Tuning an antibody against an HxlR family regulator

The target is a DNA-binding HxlR family transcriptional regulator from Methanococcus maripaludis.

Target sequence: MILKILSKKHVKEILKTIESHKSIYYGQLKKETGLNSGNLSKLLNELLDFGFITKEEVPTDTKIINVYYDLTEKGKEALKVYEIIDRLS

Starting antibody, with VH and VL each numbered sequentially: VH: EVQLVESGGGLVQPGGSLRLSCAASGFTFNVLVMNWVRQAPGKGLEWVGQIIREPDGDTTHYAESVKGRFTISRDDSKNSLYLQMNSLKTEDTAVYYCARLRSPIGNPIQYWGQGTTVTVSS VL: DIVMTQTPLSLSVTPGQPASISCKSSQSLLSSSGNTFLNWVLQKPGQSPQRLIYEVSKRFSGVPDRFSGSGSGTDFTLKISRVEAEDVGVYYCMQILFPITFGQGTKLEIK

Computed backbone of the complex, before any changes:
């Protein structure tokens, strides 16, 4: 249910943080939101499952696969929903 | 209706330089990773390098065969990808493609340009 | 670098018959994230490469269901259940770990 997910604590902050960076590395997203890994990973998986974000795994010349998140078009529309809610409040 | 169109190919002497461009349309060019791939006449595909858009500056990686001679850059405001090729060798003769090769989870994509031909010959 | 080896390098098929292309990697393509980073691309005569299969077995949108991919670890297969004239071209397996490498290509012809 979209409203249930969008009403969860920190979801607006996560989506706005991703938007401000266009594409954000997991470690920076964790740093900027201040969430612990468990809470952040759970919310990111829910946002991914609902189609608000994409997840890209980018292998590089190190053994560590970099993980990046970005908004889908649906995710960008979700930010507009928060603007509407703010107006109605 | 994604389109990638390469340009800037031509004939150049060994030791010369050439700059390729790739213009994107039909999608937002803020795509995280873009690649250059080349194909020598009658040969298979060879990866040249990639550019990763990052918050504090782009990261690039290159095949060993071109490292130190080629530089990938991008200009997202112009929806463009570039390949600067210096100290060209006859082995660099190929059709050069810009490409989006990795598919993010939540958005399965792959795009290839039409190619531009570079000939390095005396 | 991960070496990708295709067999056969050339294949001549009667229309309506199946075709099978093998691709072997010098290292496992299974990542620590659980994904297997193996794609297939097709290059038709005189054209640029085009997408076919991602993540071993998943077809890109618009790819006919007569194309199927399978395999795991280091051994992968592309199958065409009933070859059509439009399927002619060179098929490449591509691993997208780092650095990206391609197989030598398999040229498919109609006899």

All structures and binding effects described here are computed predictions, not laboratory measurements.

Q: How would VH I105S change the binder's engagement with the target?

A: Predicted engagement is about unchanged, so the starting design remains the incumbent. At this CDR-H3 position, serine gives up isoleucine's contact with target L48, but keeps the backbone pairing with target K55 and adds another hydrogen bond to that backbone. The gain may offset the loss.

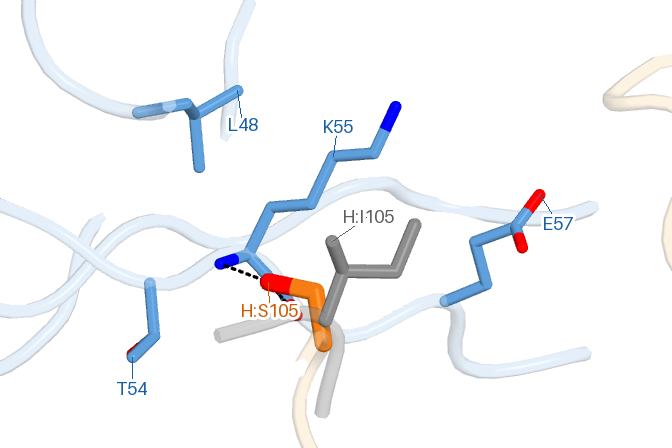
VH I105S beside target L48, K55 and E57, with the old side chain gray, the new one orange and target residues blue. These views use one predicted model apiece and draw its polar contacts as dashes; the text counts only contacts that most of the models share.

Q: What is your verdict on VH L32F and P104G with VL L97P and F98Y: a help, a hindrance, or neither?

A: A large predicted hindrance. In the incumbent, VH L32 and P104 meet target E56, while VL F98 covers target P59 to D61. The variant cannot be placed reliably on the target, and no single change can be blamed.

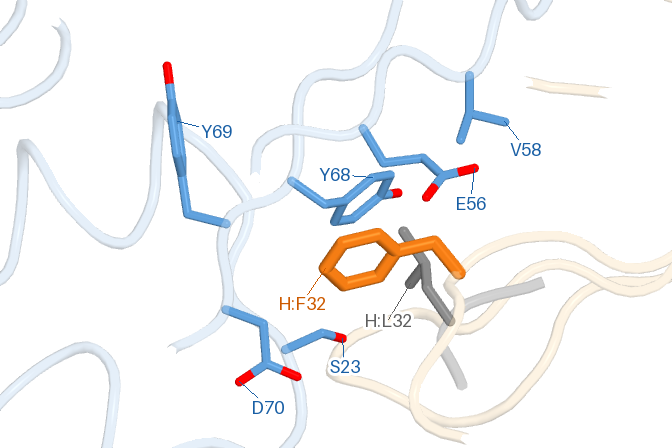
VH L32F near target S23, E56, V58 and Y68.

Q: Would VH P55S and R102Y with VL S33H and F98K make the antibody bind any differently from the incumbent?

A: Yes, far more weakly, by prediction. The original VH residues touch target Q28 and P59, VL S33 hydrogen-bonds to target E57, and VL F98 lies against the target's P59 to D61 loop. With all four replaced, no dependable complex emerges.

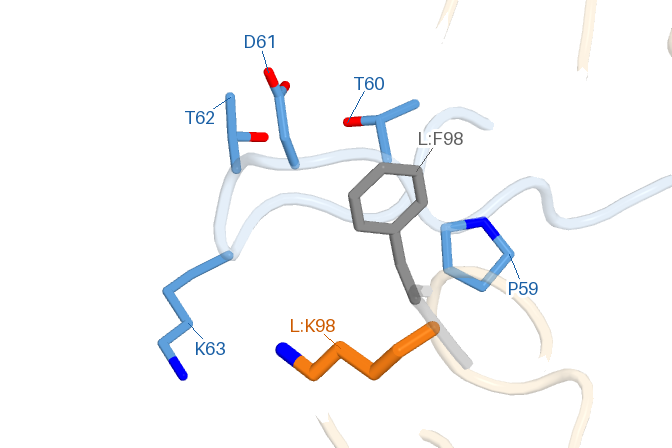
VL F98K laid onto the earlier design's pose, near target P59, T60 and D61.

Q: How would VH P104S affect engagement?

A: It leaves modelled engagement much the same. Serine rests against target E56 as proline does, although contacts with target Q28 and L48 disappear elsewhere. CDR-H3 seems not to need the rigid ring here, but the incumbent stays.

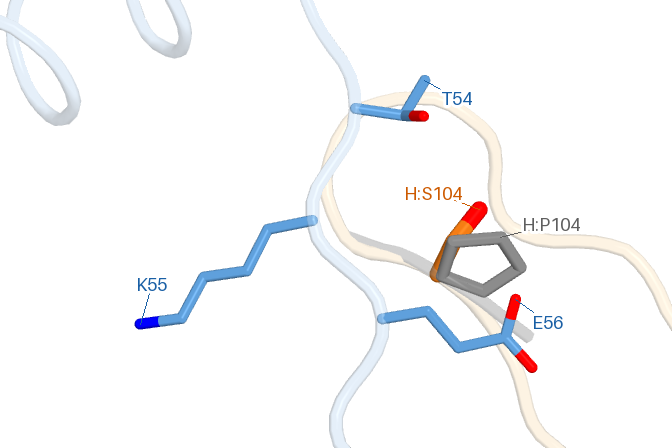
VH P104S beside target T54, K55 and E56.

Q: Is VH L32P a help, a hindrance, or neither?

A: Neither, really, in the prediction. This CDR-H1 proline keeps leucine's contacts with target E56 and Y68 and also reaches target S23. Target Y68 loses VH E54 as a partner but gains a hydrogen bond with the VH R53 backbone, which looks like an even trade.

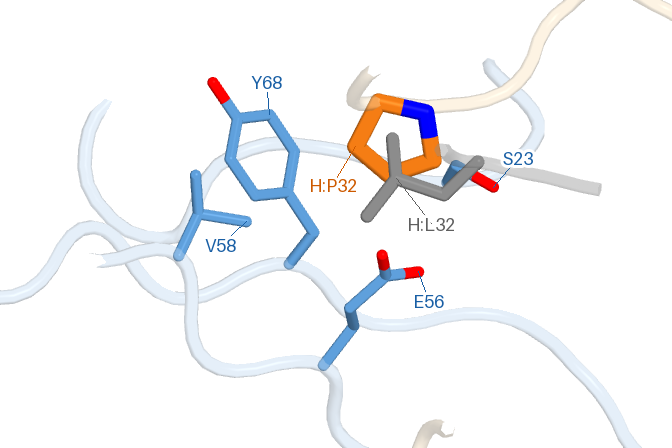
VH L32P among target S23, E56, V58 and Y68.

Q: Would VH I52N leave the antibody binding any differently?

A: Yes, it is predicted to bind far more weakly, with no trustworthy bound arrangement. This CDR-H2 isoleucine sits against target V58 and Y68. Asparagine's polar amide is probably a poor match for those hydrophobic surfaces.

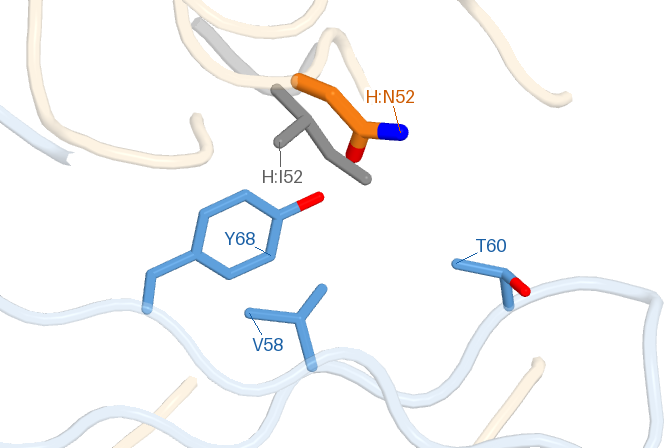
VH I52N laid onto the earlier design's pose, near target V58, T60 and Y68.

Q: How would VL F98R change engagement?

A: It greatly weakens predicted engagement, and the binder's placement becomes uncertain. The CDR-L3 phenylalanine offers a flat face to target P59, T60 and D61. Flexible, charged arginine apparently cannot replace that face, even with an acidic residue nearby.

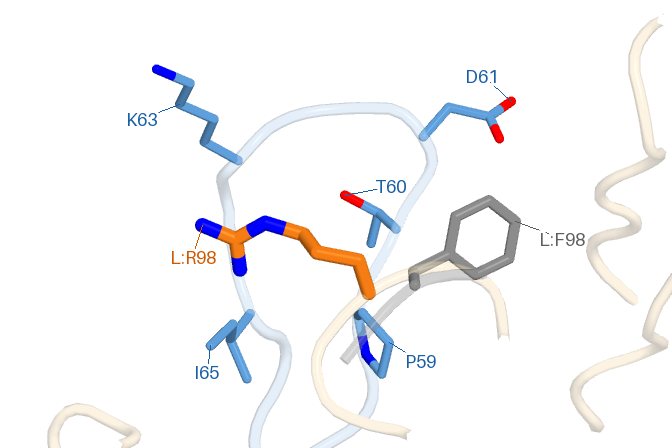
VL F98R beside target P59, T60 and D61.

Q: Could you give me your verdict on VL I96L: help, hindrance, or neither?

A: A predicted help, and this variant becomes the incumbent. Either CDR-L3 side chain only grazes target P59. Elsewhere, VH R53 gains a hydrogen bond to the target K22 backbone and VH P55 leaves target Q28. The local contacts do not explain the gain, which may be indirect.

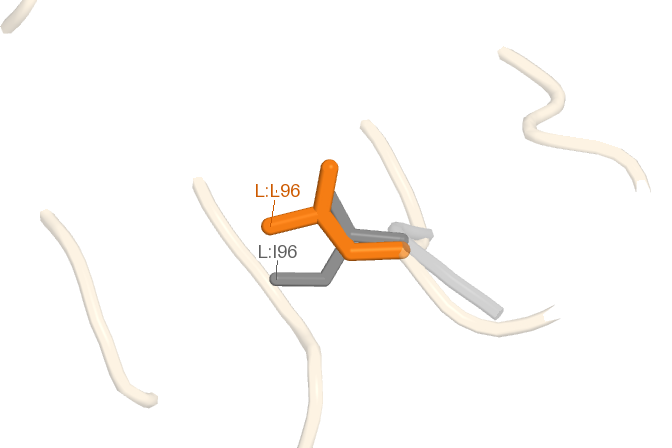
VL I96L, with no target residue close enough to draw.

Q: Would a variant with VH L32I and I52Y plus VL N35S and L97M bind any differently from the incumbent?

A: Yes, more weakly in the model. The binder shifts, and VH position 32 loses target E56 and Y68. VH Y52 trades the contact with target V58 for one with target T60 and a hydrogen bond to the target P59 backbone. VL S35 still bonds to target E57, and VL M97 still only brushes target P59. The new contacts seem not to repay those lost.

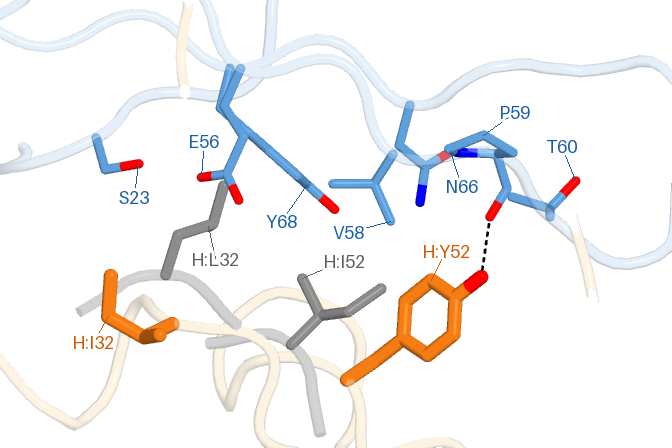
VH I52Y and L32I near target E56, V58, P59, T60 and Y68.

Q: How would VH N30S alter engagement?

A: Computed engagement is essentially unchanged, and the incumbent stays. Both small polar residues merely skim target K22 from CDR-H1, so little seems to be at stake. VH P55 regains target Q28 without evident benefit.

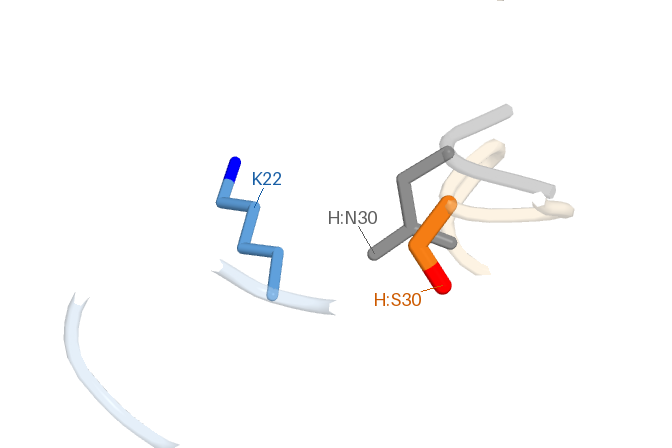
VH N30S near target K22.

Q: Are VH N30S, L32N, R102M and I105K together a help, a hindrance, or neither?

A: A help to predicted binding, and all four pass into the new incumbent. VH S30 now rests against target K22. VH N32 hydrogen-bonds to target S23 and E56, which leucine's side chain cannot do, and stays against target Y68. In CDR-H3, VH M102 touches target E56 as well as P59, while VH K105 preserves the target L48 contact and the backbone pairing with target K55.

Elsewhere, VH P55 meets target Y25 and VL L97 meets target P59, though VH E54 releases target Y68. The new hydrogen bonds are a plausible contributor, but the credit belongs to the set.

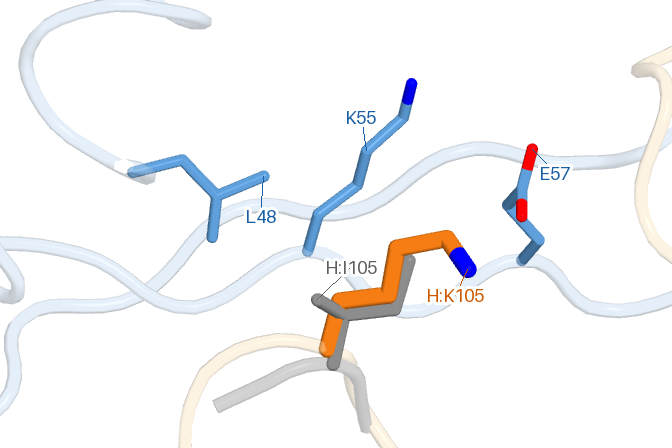
VH I105K beside target L48, K55 and E57.

Q: Would VH S30H, N32I and K105S with VL F98Y leave the antibody binding any differently?

A: Yes, the expected binding is far weaker, and no convincing complex forms. Isoleucine cannot supply VH N32's side-chain hydrogen bonds to target S23 and E56. The residues facing target K22, L48 and T60 change too, so the cause stays unresolved.

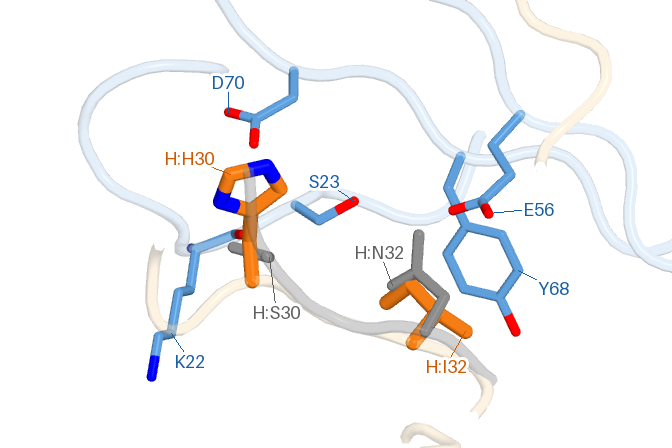
VH S30H and N32I laid onto the earlier design's pose, near target K22, S23, E56 and Y68.

Q: How would VH R53I change engagement?

A: It sharply weakens modelled engagement, leaving no reliable placement. This CDR-H2 arginine hydrogen-bonds to the target S23 backbone and, through its own backbone, to target Y68. A short, branched, nonpolar side chain seems ill suited to this polar setting.

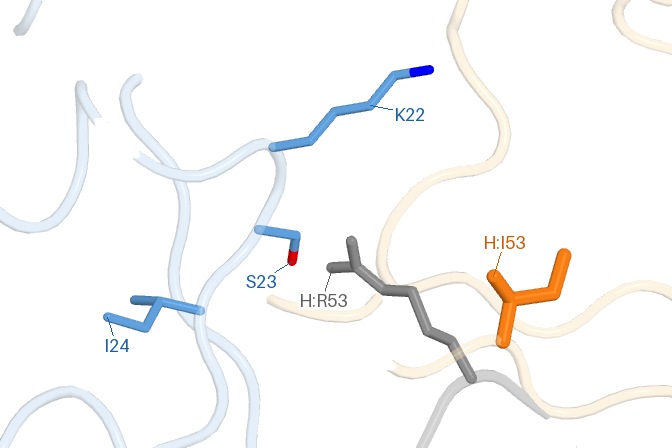
VH R53I laid onto the earlier design's pose, near target K22, S23 and I24.

Q: And your verdict on VH R53K: help, hindrance, or neither?

A: Neither, by prediction, so arginine stays. Lysine loses the bond to target S23 but keeps the backbone bond to target Y68. Set beside isoleucine, this suggests that length, flexibility or positive charge matters more than the lost bond.

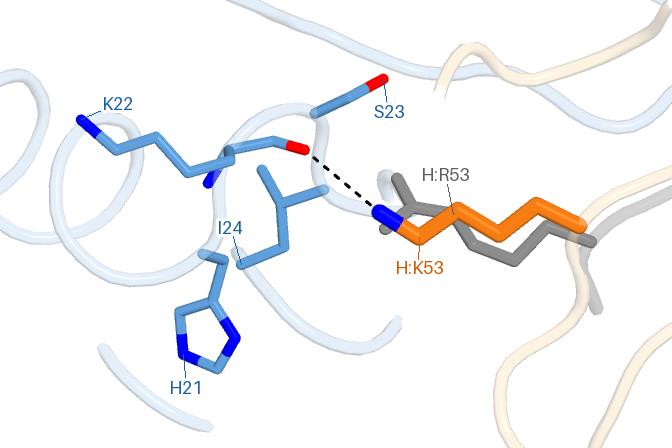
VH R53K beside target H21, K22, S23 and I24.

Q: Would VH F29L make the antibody bind any differently?

A: No, essentially no differently in the model. Neither CDR-H1 residue makes lasting contact with the target, and leucine preserves the position's hydrophobic character. VH N32 gains some packing against target E56, but the incumbent stands.

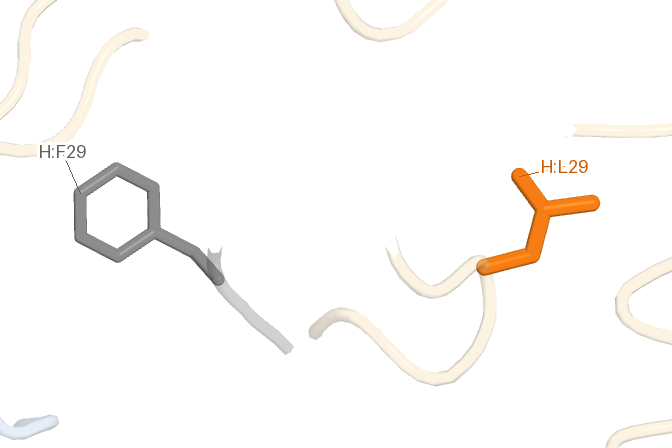
VH F29L, with the old binder laid onto the new pose and no target residue close enough to draw.

Q: How would VL F37R affect engagement?

A: It greatly weakens predicted engagement. This CDR-L1 arginine still touches target P59 and adds a hydrogen bond to the target E57 backbone, while VH E54 gains one to target N66. However, VL L97 loses target P59. Aromatic rings pack well against proline, and that fit is probably worth more than the added bonds.

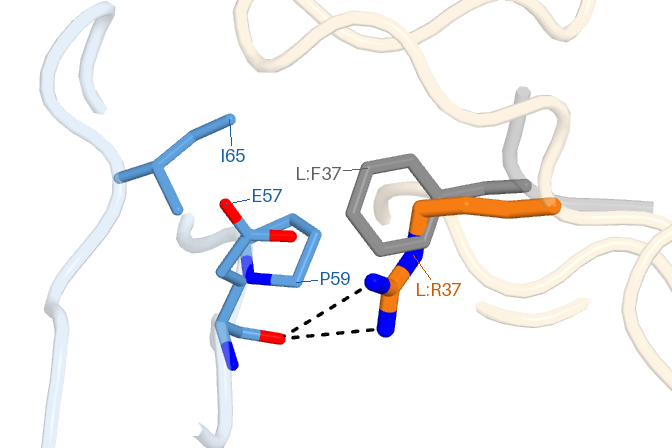
VL F37R beside target E57, P59 and I65.

Q: Is VH S103V a help, a hindrance, or neither?

A: A predicted help, and it joins the incumbent. Neither serine nor valine keeps steady contact with the target, so contacts do not explain the result. Branched valine might favor a useful CDR-H3 shape.

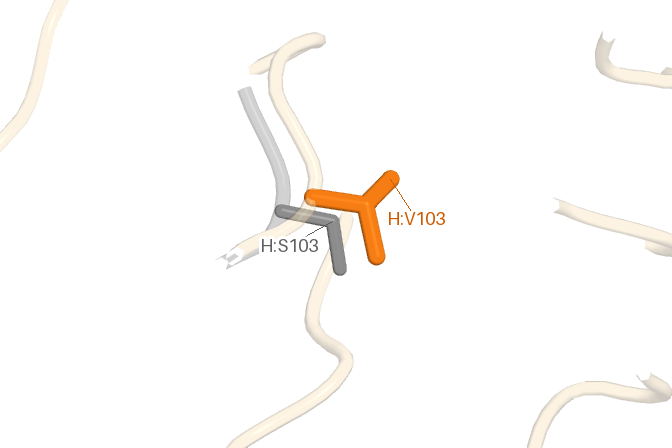
VH S103V, with no target residue near enough to show.

Q: Would VH P104Y with VL S31L, S33N and F98Y leave the antibody binding any differently from the incumbent?

A: Yes, far more weakly, by prediction, with no dependable bound structure. The changes put a bulky ring where VH P104 meets target E56, replace a hydrogen-bond partner of target E57, and add a hydroxyl to the ring on the target's P59 to D61 loop. VL S31 only grazes target I65 beforehand. Their separate effects cannot be told apart.

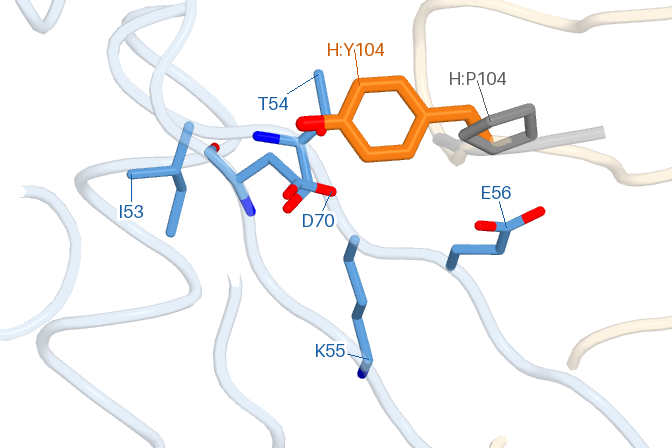
VH P104Y laid onto the earlier design's pose, near target T54, K55, E56 and D70.

The best design carries VL I96L with VH N30S, L32N, R102M, S103V and I105K. It is predicted to bind far better than the start, with a confidently modelled interface.

Final sequence: VH: EVQLVESGGGLVQPGGSLRLSCAASGFTFSVNVMNWVRQAPGKGLEWVGQIIREPDGDTTHYAESVKGRFTISRDDSKNSLYLQMNSLKTEDTAVYYCARLMVPKGNPIQYWGQGTTVTVSS VL: DIVMTQTPLSLSVTPGQPASISCKSSQSLLSSSGNTFLNWVLQKPGQSPQRLIYEVSKRFSGVPDRFSGSGSGTDFTLKISRVEAEDVGVYYCMQLLFPITFGQGTKLEIK

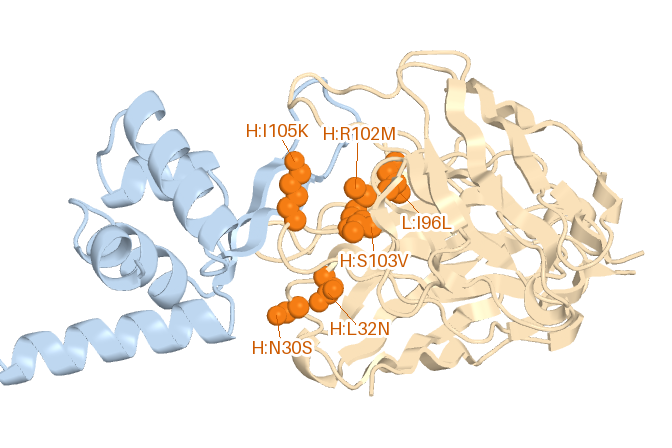
The final complex, with the target pale blue, the binder pale orange and the side chains that differ from the start as orange spheres.

The predictions favor a binder that follows the target's strand and loop from K55 to D61. Aromatic VL F37 and F98, with VL L97, cover target P59, and VH H61 meets target T60 and D61. Nonpolar VH V33 and M102 cover target V58, while polar VL S33 and N35 hydrogen-bond to target E57. VH P55 lies against target Y25 and Y68, and VH D56 hydrogen-bonds to the latter.

They also favor positive charge opposite the target's acidic patch: in the final model, VH R100 and R53 form salt bridges with target E56, and VH R53 also reaches target D70. VH position 105 accepts varied side chains while its backbone pairs with target K55, and positions with little direct contact, such as VL 96 and VH 103, are worth exploring.

The predictions disfavor arginine in place of either VL aromatic, asparagine for hydrophobic VH I52, and isoleucine for the long basic residue at VH 53. VL F98Y also deserves caution: every variant carrying it fares far worse, although it is never tested alone.